An arginine juts from one helix of the Pseudomonas flagellar biosynthesis protein FlgN, at a site where charged side chains border patches of leucine. The starting design, a 68-residue minibinder, laid two helices against this surface. Every structure and outcome here came from computational prediction, with nothing measured in an assay.

Target sequence: MPNATLLDITRHDIDLSEQLLALIEQEFQALSERQLERLESLLDTKQILLKQLDQHAQQRTALLQAHGLQVDLQGLQAYASRQPDGEELLAASNQLAQLMEQCKIRNVRNGQIIQANRFVVGKLLNVLQGTSAPTLYNRRGSQTGGGYQRPLSSA

Starting binder: SEEEEEDEAFRAELEALAELIDDAGFDARSPVLIALLLLTIYFSRKYIRRVRRARRAASGGDDDEEEE

The two are predicted to dock like this:
Amino acid sequence: MPNATLLDITRHDIDLSEQLLALIEQEFQALSERQLERLESLLDTKQILLKQLDQHAQQRTALLQAHGLQVDLQGLQAYASRQPDGEELLAASNQLAQLMEQCKIRNVRNGQIIQANRFVVGKLLNVLQGTSAPTLYNRRGSQTGGGYQRPLSSA
Amino acid sequence: SEEEEEDEAFRAELEALAELIDDAGFDARSPVLIALLLLTIYFSRKYIRRVRRARRAASGGDDDEEEE
Repeated sequence: MPNATLLDITRHDIDLSEQLLALIEQEFQALSERQLERLESLLDTKQILLKQLDQHAQQRTALLQAHGLQVDLQGLQAYASRQPDGEELLAASNQLAQLMEQCKIRNVRNGQIIQANRFVVGKLLNVLQGTSAPTLYNRRGSQTGGGYQRPLSSA
Repeated sequence: SEEEEEDEAFRAELEALAELIDDAGFDARSPVLIALLLLTIYFSRKYIRRVRRARRAASGGDDDEEEE
């Protein structure tokens, strides 16, 4: 049936979040092993999962609003008290919250690794481009030939 | 440099979004988490591009792109 309940949406989000958690762990492995093509593919899949999670978040918001409820935990609890499957809904919502917390923690770890790696690679790139003594402030004027070229301004 | 400024901004945004998730209610968690994940995707793709530029530069600028 195309008529999905909030419990159905929440259970689907549990499955999507479990997939997301596994993807985040695979990203960590690809980062550690410097498997850039694998990492790039994982990011594409991750973005697809996020689109689905976002669509479900919009559906939840619309559902609670259509019932005149606040879009928060109190609104969810009020909605659940009106439903025969309300206990299942609240249990699933708690499980989803726990999964989302795990996704957050692991994603933040990966983000910190990315930030650190970008910094290191940036320093390496400066050295390799013939600036073993990086010029501090001709940067604004570009590293000459930095492809500026264009901003019209130079010409 | 602009890349260093972006790296610092990424760090600050990562921490701010993670903190906001800790404070947010049920529904706000999903949108904020999605924003955090998208931010990480964005900077991960930029990391990949930066590494590819560094590998090209390490090849001595010879255009040797693909050694198998």

That arginine, R118, formed salt bridges with the binder's E6 and D7. Below, mutated residues always belong to the binder, and the partners they touch belong to the target.

The first variant combined E3L, L14F and I21V in helix 1. E3 had grazed R118, L14 had rested on V108, G111 and Q112, and I21 on K104. Binding was predicted to improve, and this became the current lead. L3 reached G122 and L125, F14 covered V108 and G111, and V21 kept K104. Glycine leaves room for a neighbour's nonpolar side chain, which may explain the fit.

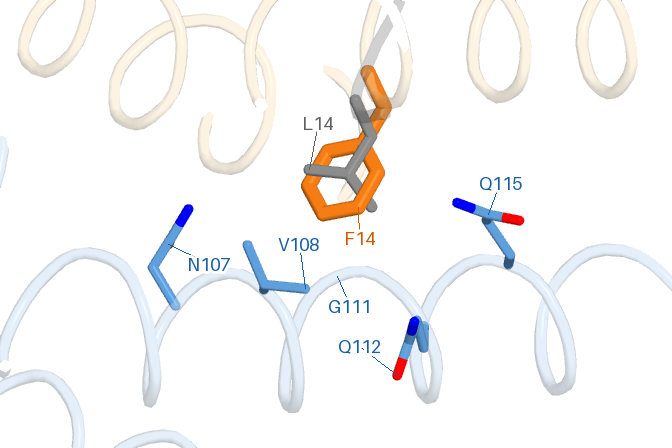
L14F near target V108, G111 and Q112, with the old side chain gray, the new one orange and target residues blue. Only one of the repeated predictions is pictured each time, with dashes for its possible hydrogen bonds; only those that persist from model to model count as bonds in the text.

D7S, L38M and R45W came next. D7 had paired with R118, L38 had touched L50, and R45 had a salt bridge to D44 and a hydrogen bond to Q47. Predicted binding was reduced. S7 hydrogen-bonded to Q115 and M38 kept L50, but W45 only brushed L43. Losing two charge pairs was the likely cost.

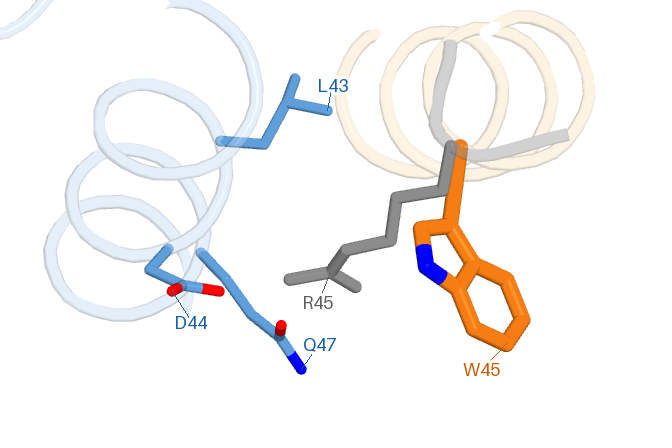
R45W beside target L43, D44 and Q47.

E4K, R50I and R53F changed a residue without a steady partner and two helix 2 arginines. R50 had hydrogen-bonded to the R118 backbone and lain against R118, V121 and L125, while R53 touched L125. The result was a predicted loss. K4 stayed free and F53 kept L125, but I50 held only V121, suggesting that arginine's reach and hydrogen bond outweighed the nearby like charge.

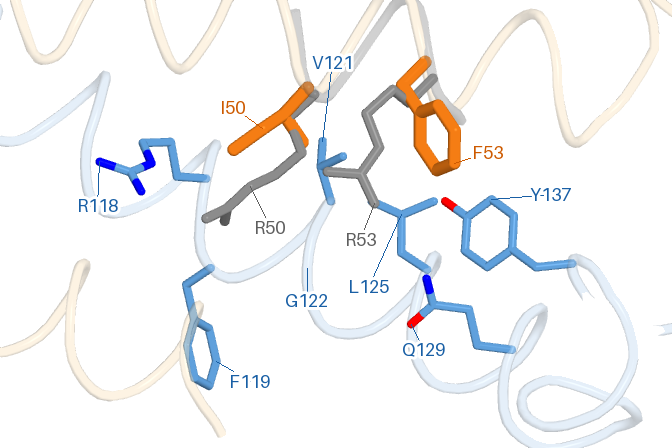
R50I and R53F with target R118, V121 and L125.

D7Q, R11K and R53Y replaced side chains that met R118, Q115 and L125, respectively. They were predicted to weaken binding. Q7 moved to Q115 and F119, K11 nearly lost Q115, and Y53 added a hydrogen bond to Q129. The new polar contacts apparently did not repay the missing salt bridge.

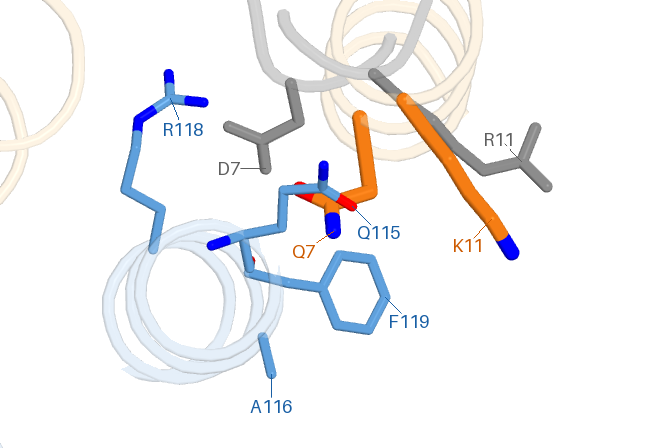
D7Q and R11K near target Q115, R118 and F119.

L37F and Y47I altered two helix 2 residues, one against K46, L50 and N107, the other against L31, I114, N117 and R118. A large predicted loss followed, and the binder shifted. F37 reached toward L20 and C103, while I47 retained only R118. Added bulk at one position and lost coverage at the other could both have contributed.

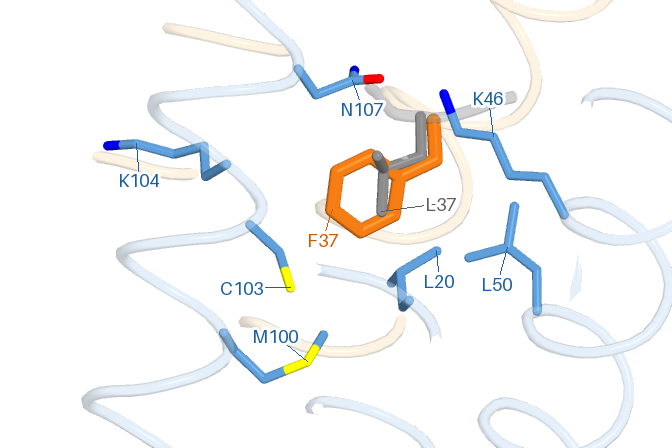
L37F among target L20, L50, C103 and N107.

D7N and Y47W revisited the R118 salt bridge and the tyrosine beside I114 and N117. The pair was predicted to be deleterious. N7 touched only Q115, whereas W47 kept the tyrosine's partners and added R34, L36 and L39. Broader contact did not rescue the variant, perhaps because the charge pair was gone.

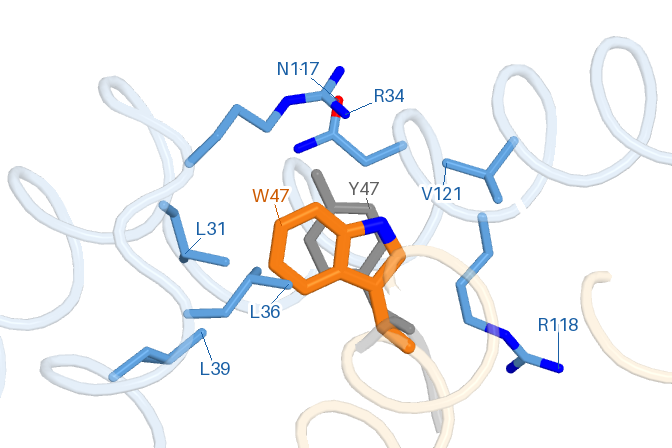
Y47W with target L31, R34, L36, L39 and R118.

In L3F, R11Y and S30E, the old residues had lain on G122 and L125, on Q115, and loosely near R60 and M100, respectively. Predicted binding was essentially unchanged, and the current lead stayed. F3 added N126 and Y11 kept Q115. E30 paired with R60 but also approached the target's D13, so attraction and repulsion may have cancelled.

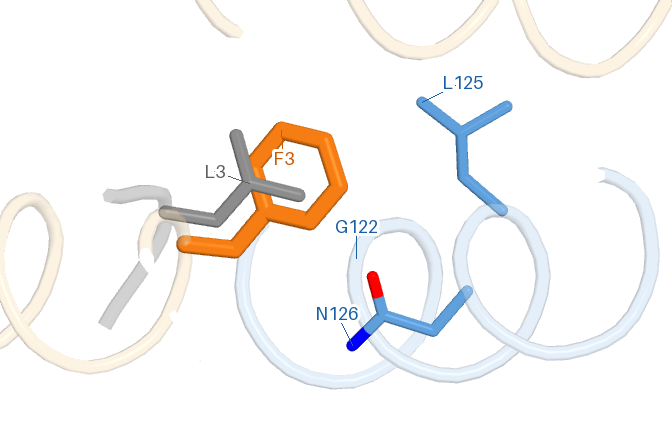
L3F beside target G122, L125 and N126.

L37F returned with S44R, which replaced a small residue tucked against L43 and I114. Binding was predicted to weaken sharply, and no reliable bound arrangement emerged. There were thus no new contacts to interpret, though crowding by two larger side chains was plausible.

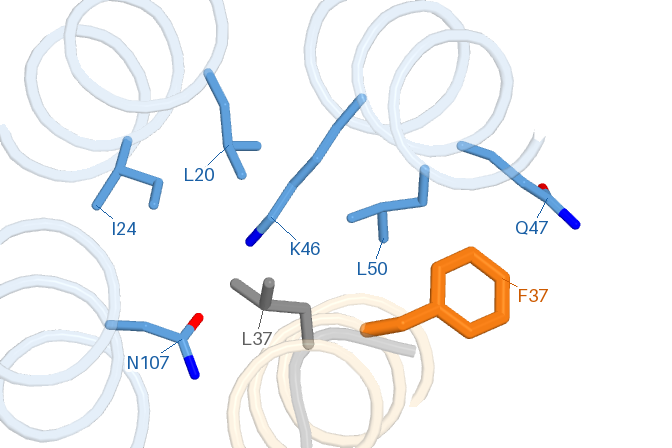
L37F near target K46, L50 and N107, with the variant overlaid on the earlier design's pose.

D27E, Y47K and R50I changed an aspartate that skimmed V71 and two residues that leaned on R118. They were predicted to impair binding severely, and the binder's placement was again uncertain. Trading an aromatic ring for a positive charge beside R118, while removing the arginine's hydrogen bond, may have undermined that region.

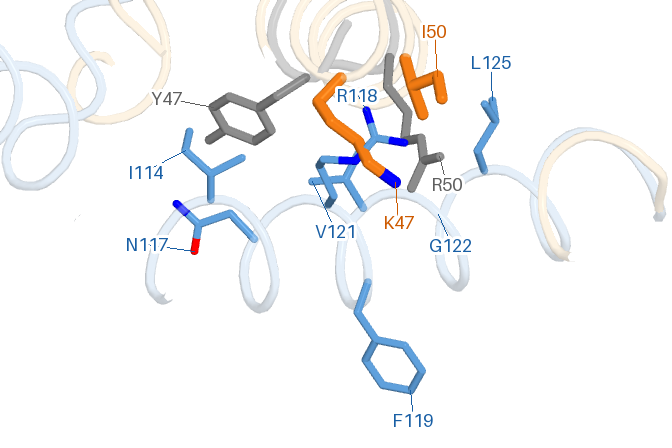
Y47K and R50I near target I114, R118 and V121, with the variant overlaid on the earlier design's pose.

F14A and F26V removed rings that had covered V108 and G111, and D72, L73 and L76. Predicted binding fell. A14 had no steady partner and V26 just reached A97, so both were probably too short to fill these surfaces.

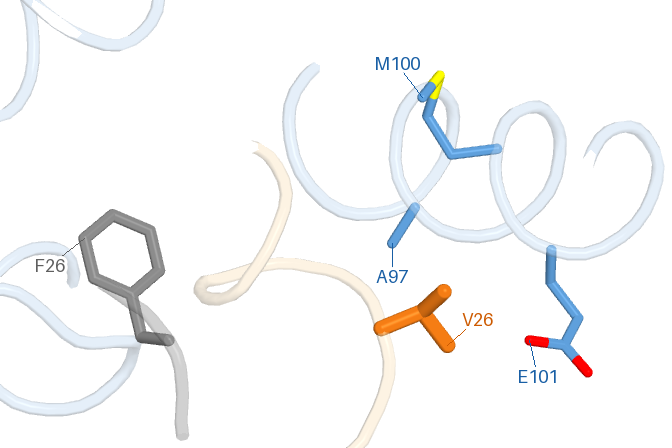
F26V near target A97, M100 and E101, with the old binder overlaid on the new pose.

P31E and L36F exchanged a proline with no steady target contact and a leucine that only skimmed K104, N107 and V108. This was a predicted gain and became the current lead. E31 remained free, while F36 settled against all three residues. The ring probably filled a gap, although replacing proline could also have affected the helix.

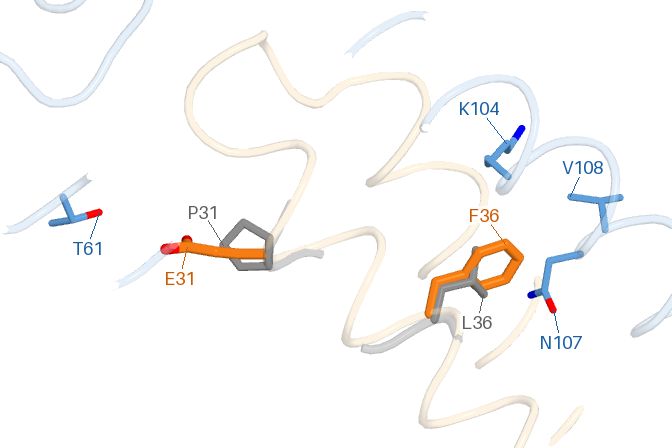
L36F and P31E with target T61, K104, N107 and V108.

D27L and F43Y followed. D27 now touched D72, and F43 rested on R118 with a backbone hydrogen bond. The pair was predicted to strengthen binding and was carried forward. L27 spread across R60, V71 and D72, while Y43 preserved the existing contacts. Swapping an acid beside another acid for nonpolar contact was a plausible benefit.

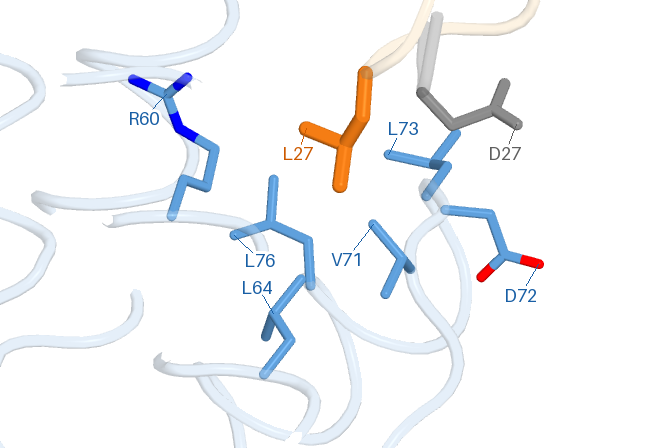
D27L near target R60, V71 and D72.

A18L and F36E altered an alanine at the fringe of K104 and V108 and the ring on K104, N107 and V108. Predicted binding was greatly reduced. L18 met V108, but E36 hardly engaged K104 or N107. Despite the nearby lysine, this patch seemed to need nonpolar cover more than an opposite charge.

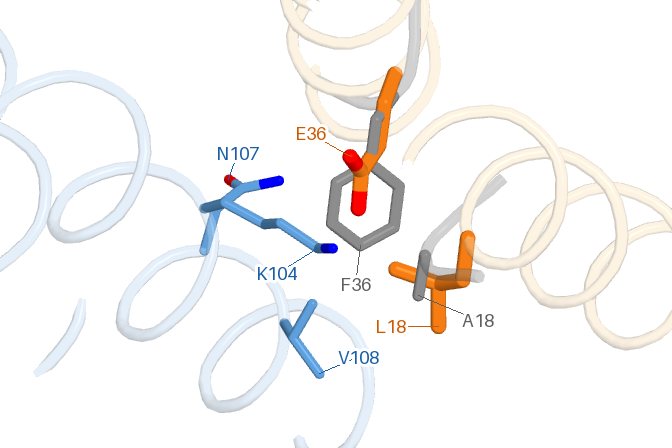
F36E and A18L with target K104, N107 and V108.

D22Y and L27S replaced an aspartate that paired with K104, close to E101, and the leucine on R60, V71 and D72. The variant was predicted to impair binding. Y22 only brushed K104 and S27 lost steady contact, so either the broken salt bridge or the missing bulk could have been responsible.

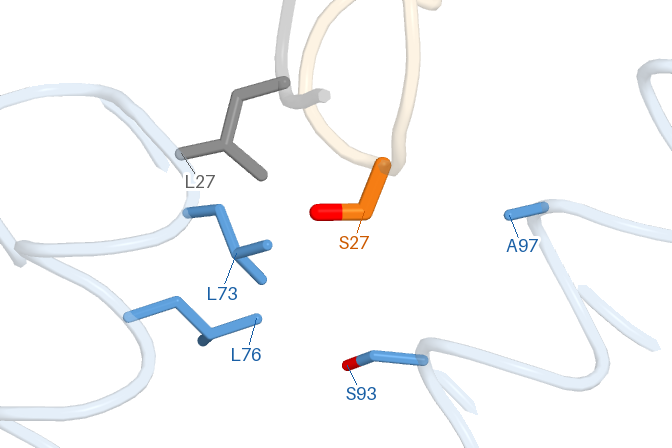
L27S with target L73, L76, S93 and A97, the old binder overlaid on the new pose.

L37N, Y43W and I48M changed residues lying on L20, L50 and N107, on R118, and on L39 and E40, respectively. They brought a predicted loss. N37 hydrogen-bonded to K46 but left L20, W43 lost the backbone hydrogen bond, and M48 kept its partners. A polar amide probably suited the leucine-lined pocket poorly.

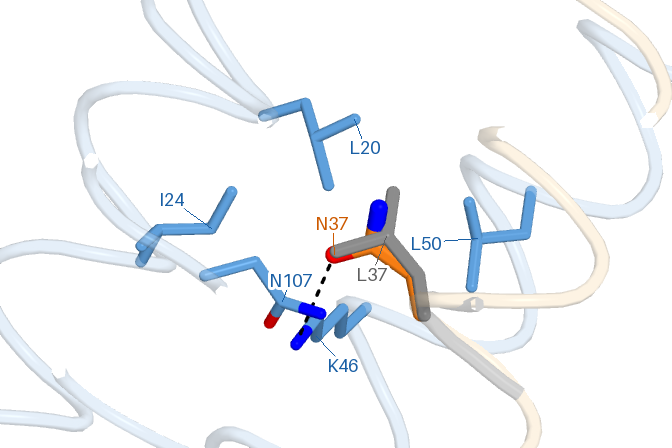
L37N among target L20, K46, L50 and N107.

D7E, L27N and A58V modified the R118 salt bridge, the leucine over R60, V71 and D72, and an alanine on L128. The combination was predicted to be strongly deleterious. E7 retained the salt bridge and V58 kept L128, but N27 held only V71. The binder's F10 also left R118, and its Y43 lost the hydrogen bond there. These changes did not clearly explain so large a drop.

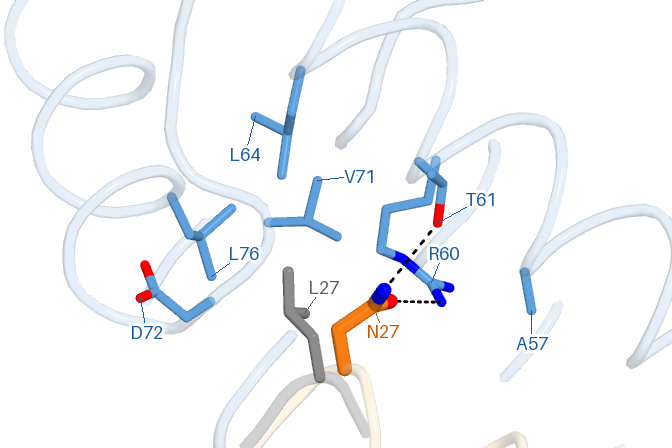
L27N near target R60, V71 and D72.

F14M, L27V and I41A trimmed side chains on V108 and G111, on R60, V71 and D72, and on L43, K46 and Q47, respectively. Binding was predicted to weaken. V27 kept its partners and added L64, but M14 held only G111 and A41 only K46. Thinner packing at those two positions was the likelier cause.

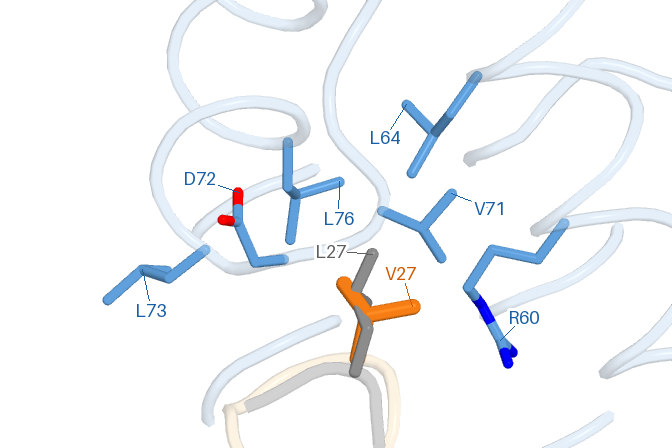
L27V with target R60, L64, V71 and D72.

The best design overall carried E3L, L14F, I21V, D27L, P31E, L36F and F43Y. Its predicted binding was far better than that of the start, and its interface was modelled with confidence.

Final binder: SELEEEDEAFRAEFEALAELVDDAGFLARSEVLIAFLLLTIYYSRKYIRRVRRARRAASGGDDDEEEE

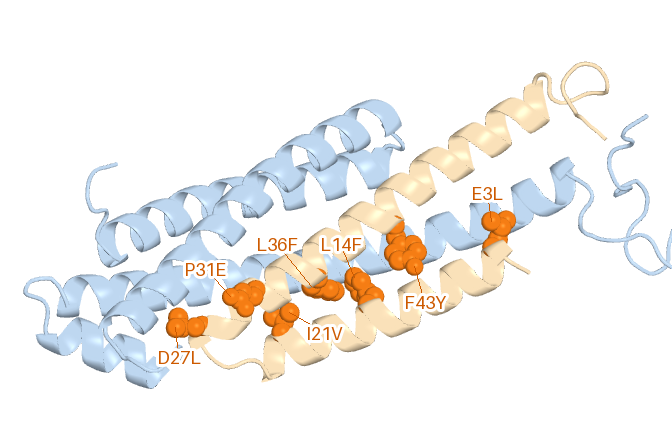
The final complex, with the target pale blue, the binder pale orange and side chains that differ from the start as orange spheres.

Because mutations came in groups, individual preferences remain inferences. The predictions favor nonpolar cover along the site: binder F14 and F36 around target V108, binder F26 and L27 against the target's V71 to L76 stretch, leucine or phenylalanine at binder position 3 over target G122, and binder L37 and I41 along target L43 to L50. Around target R118, they favor aspartate at binder position 7, an aromatic ring such as tyrosine at 43 and 47, and arginine at 50. They also favor keeping the salt bridges from binder D22 to target K104 and from binder R45 to target D44. On the binder, they argue against shrinking the large nonpolar contacts, putting polar residues at 27, 36 or 37, enlarging 37 or 44, or trading a charge pair for extra contact alone.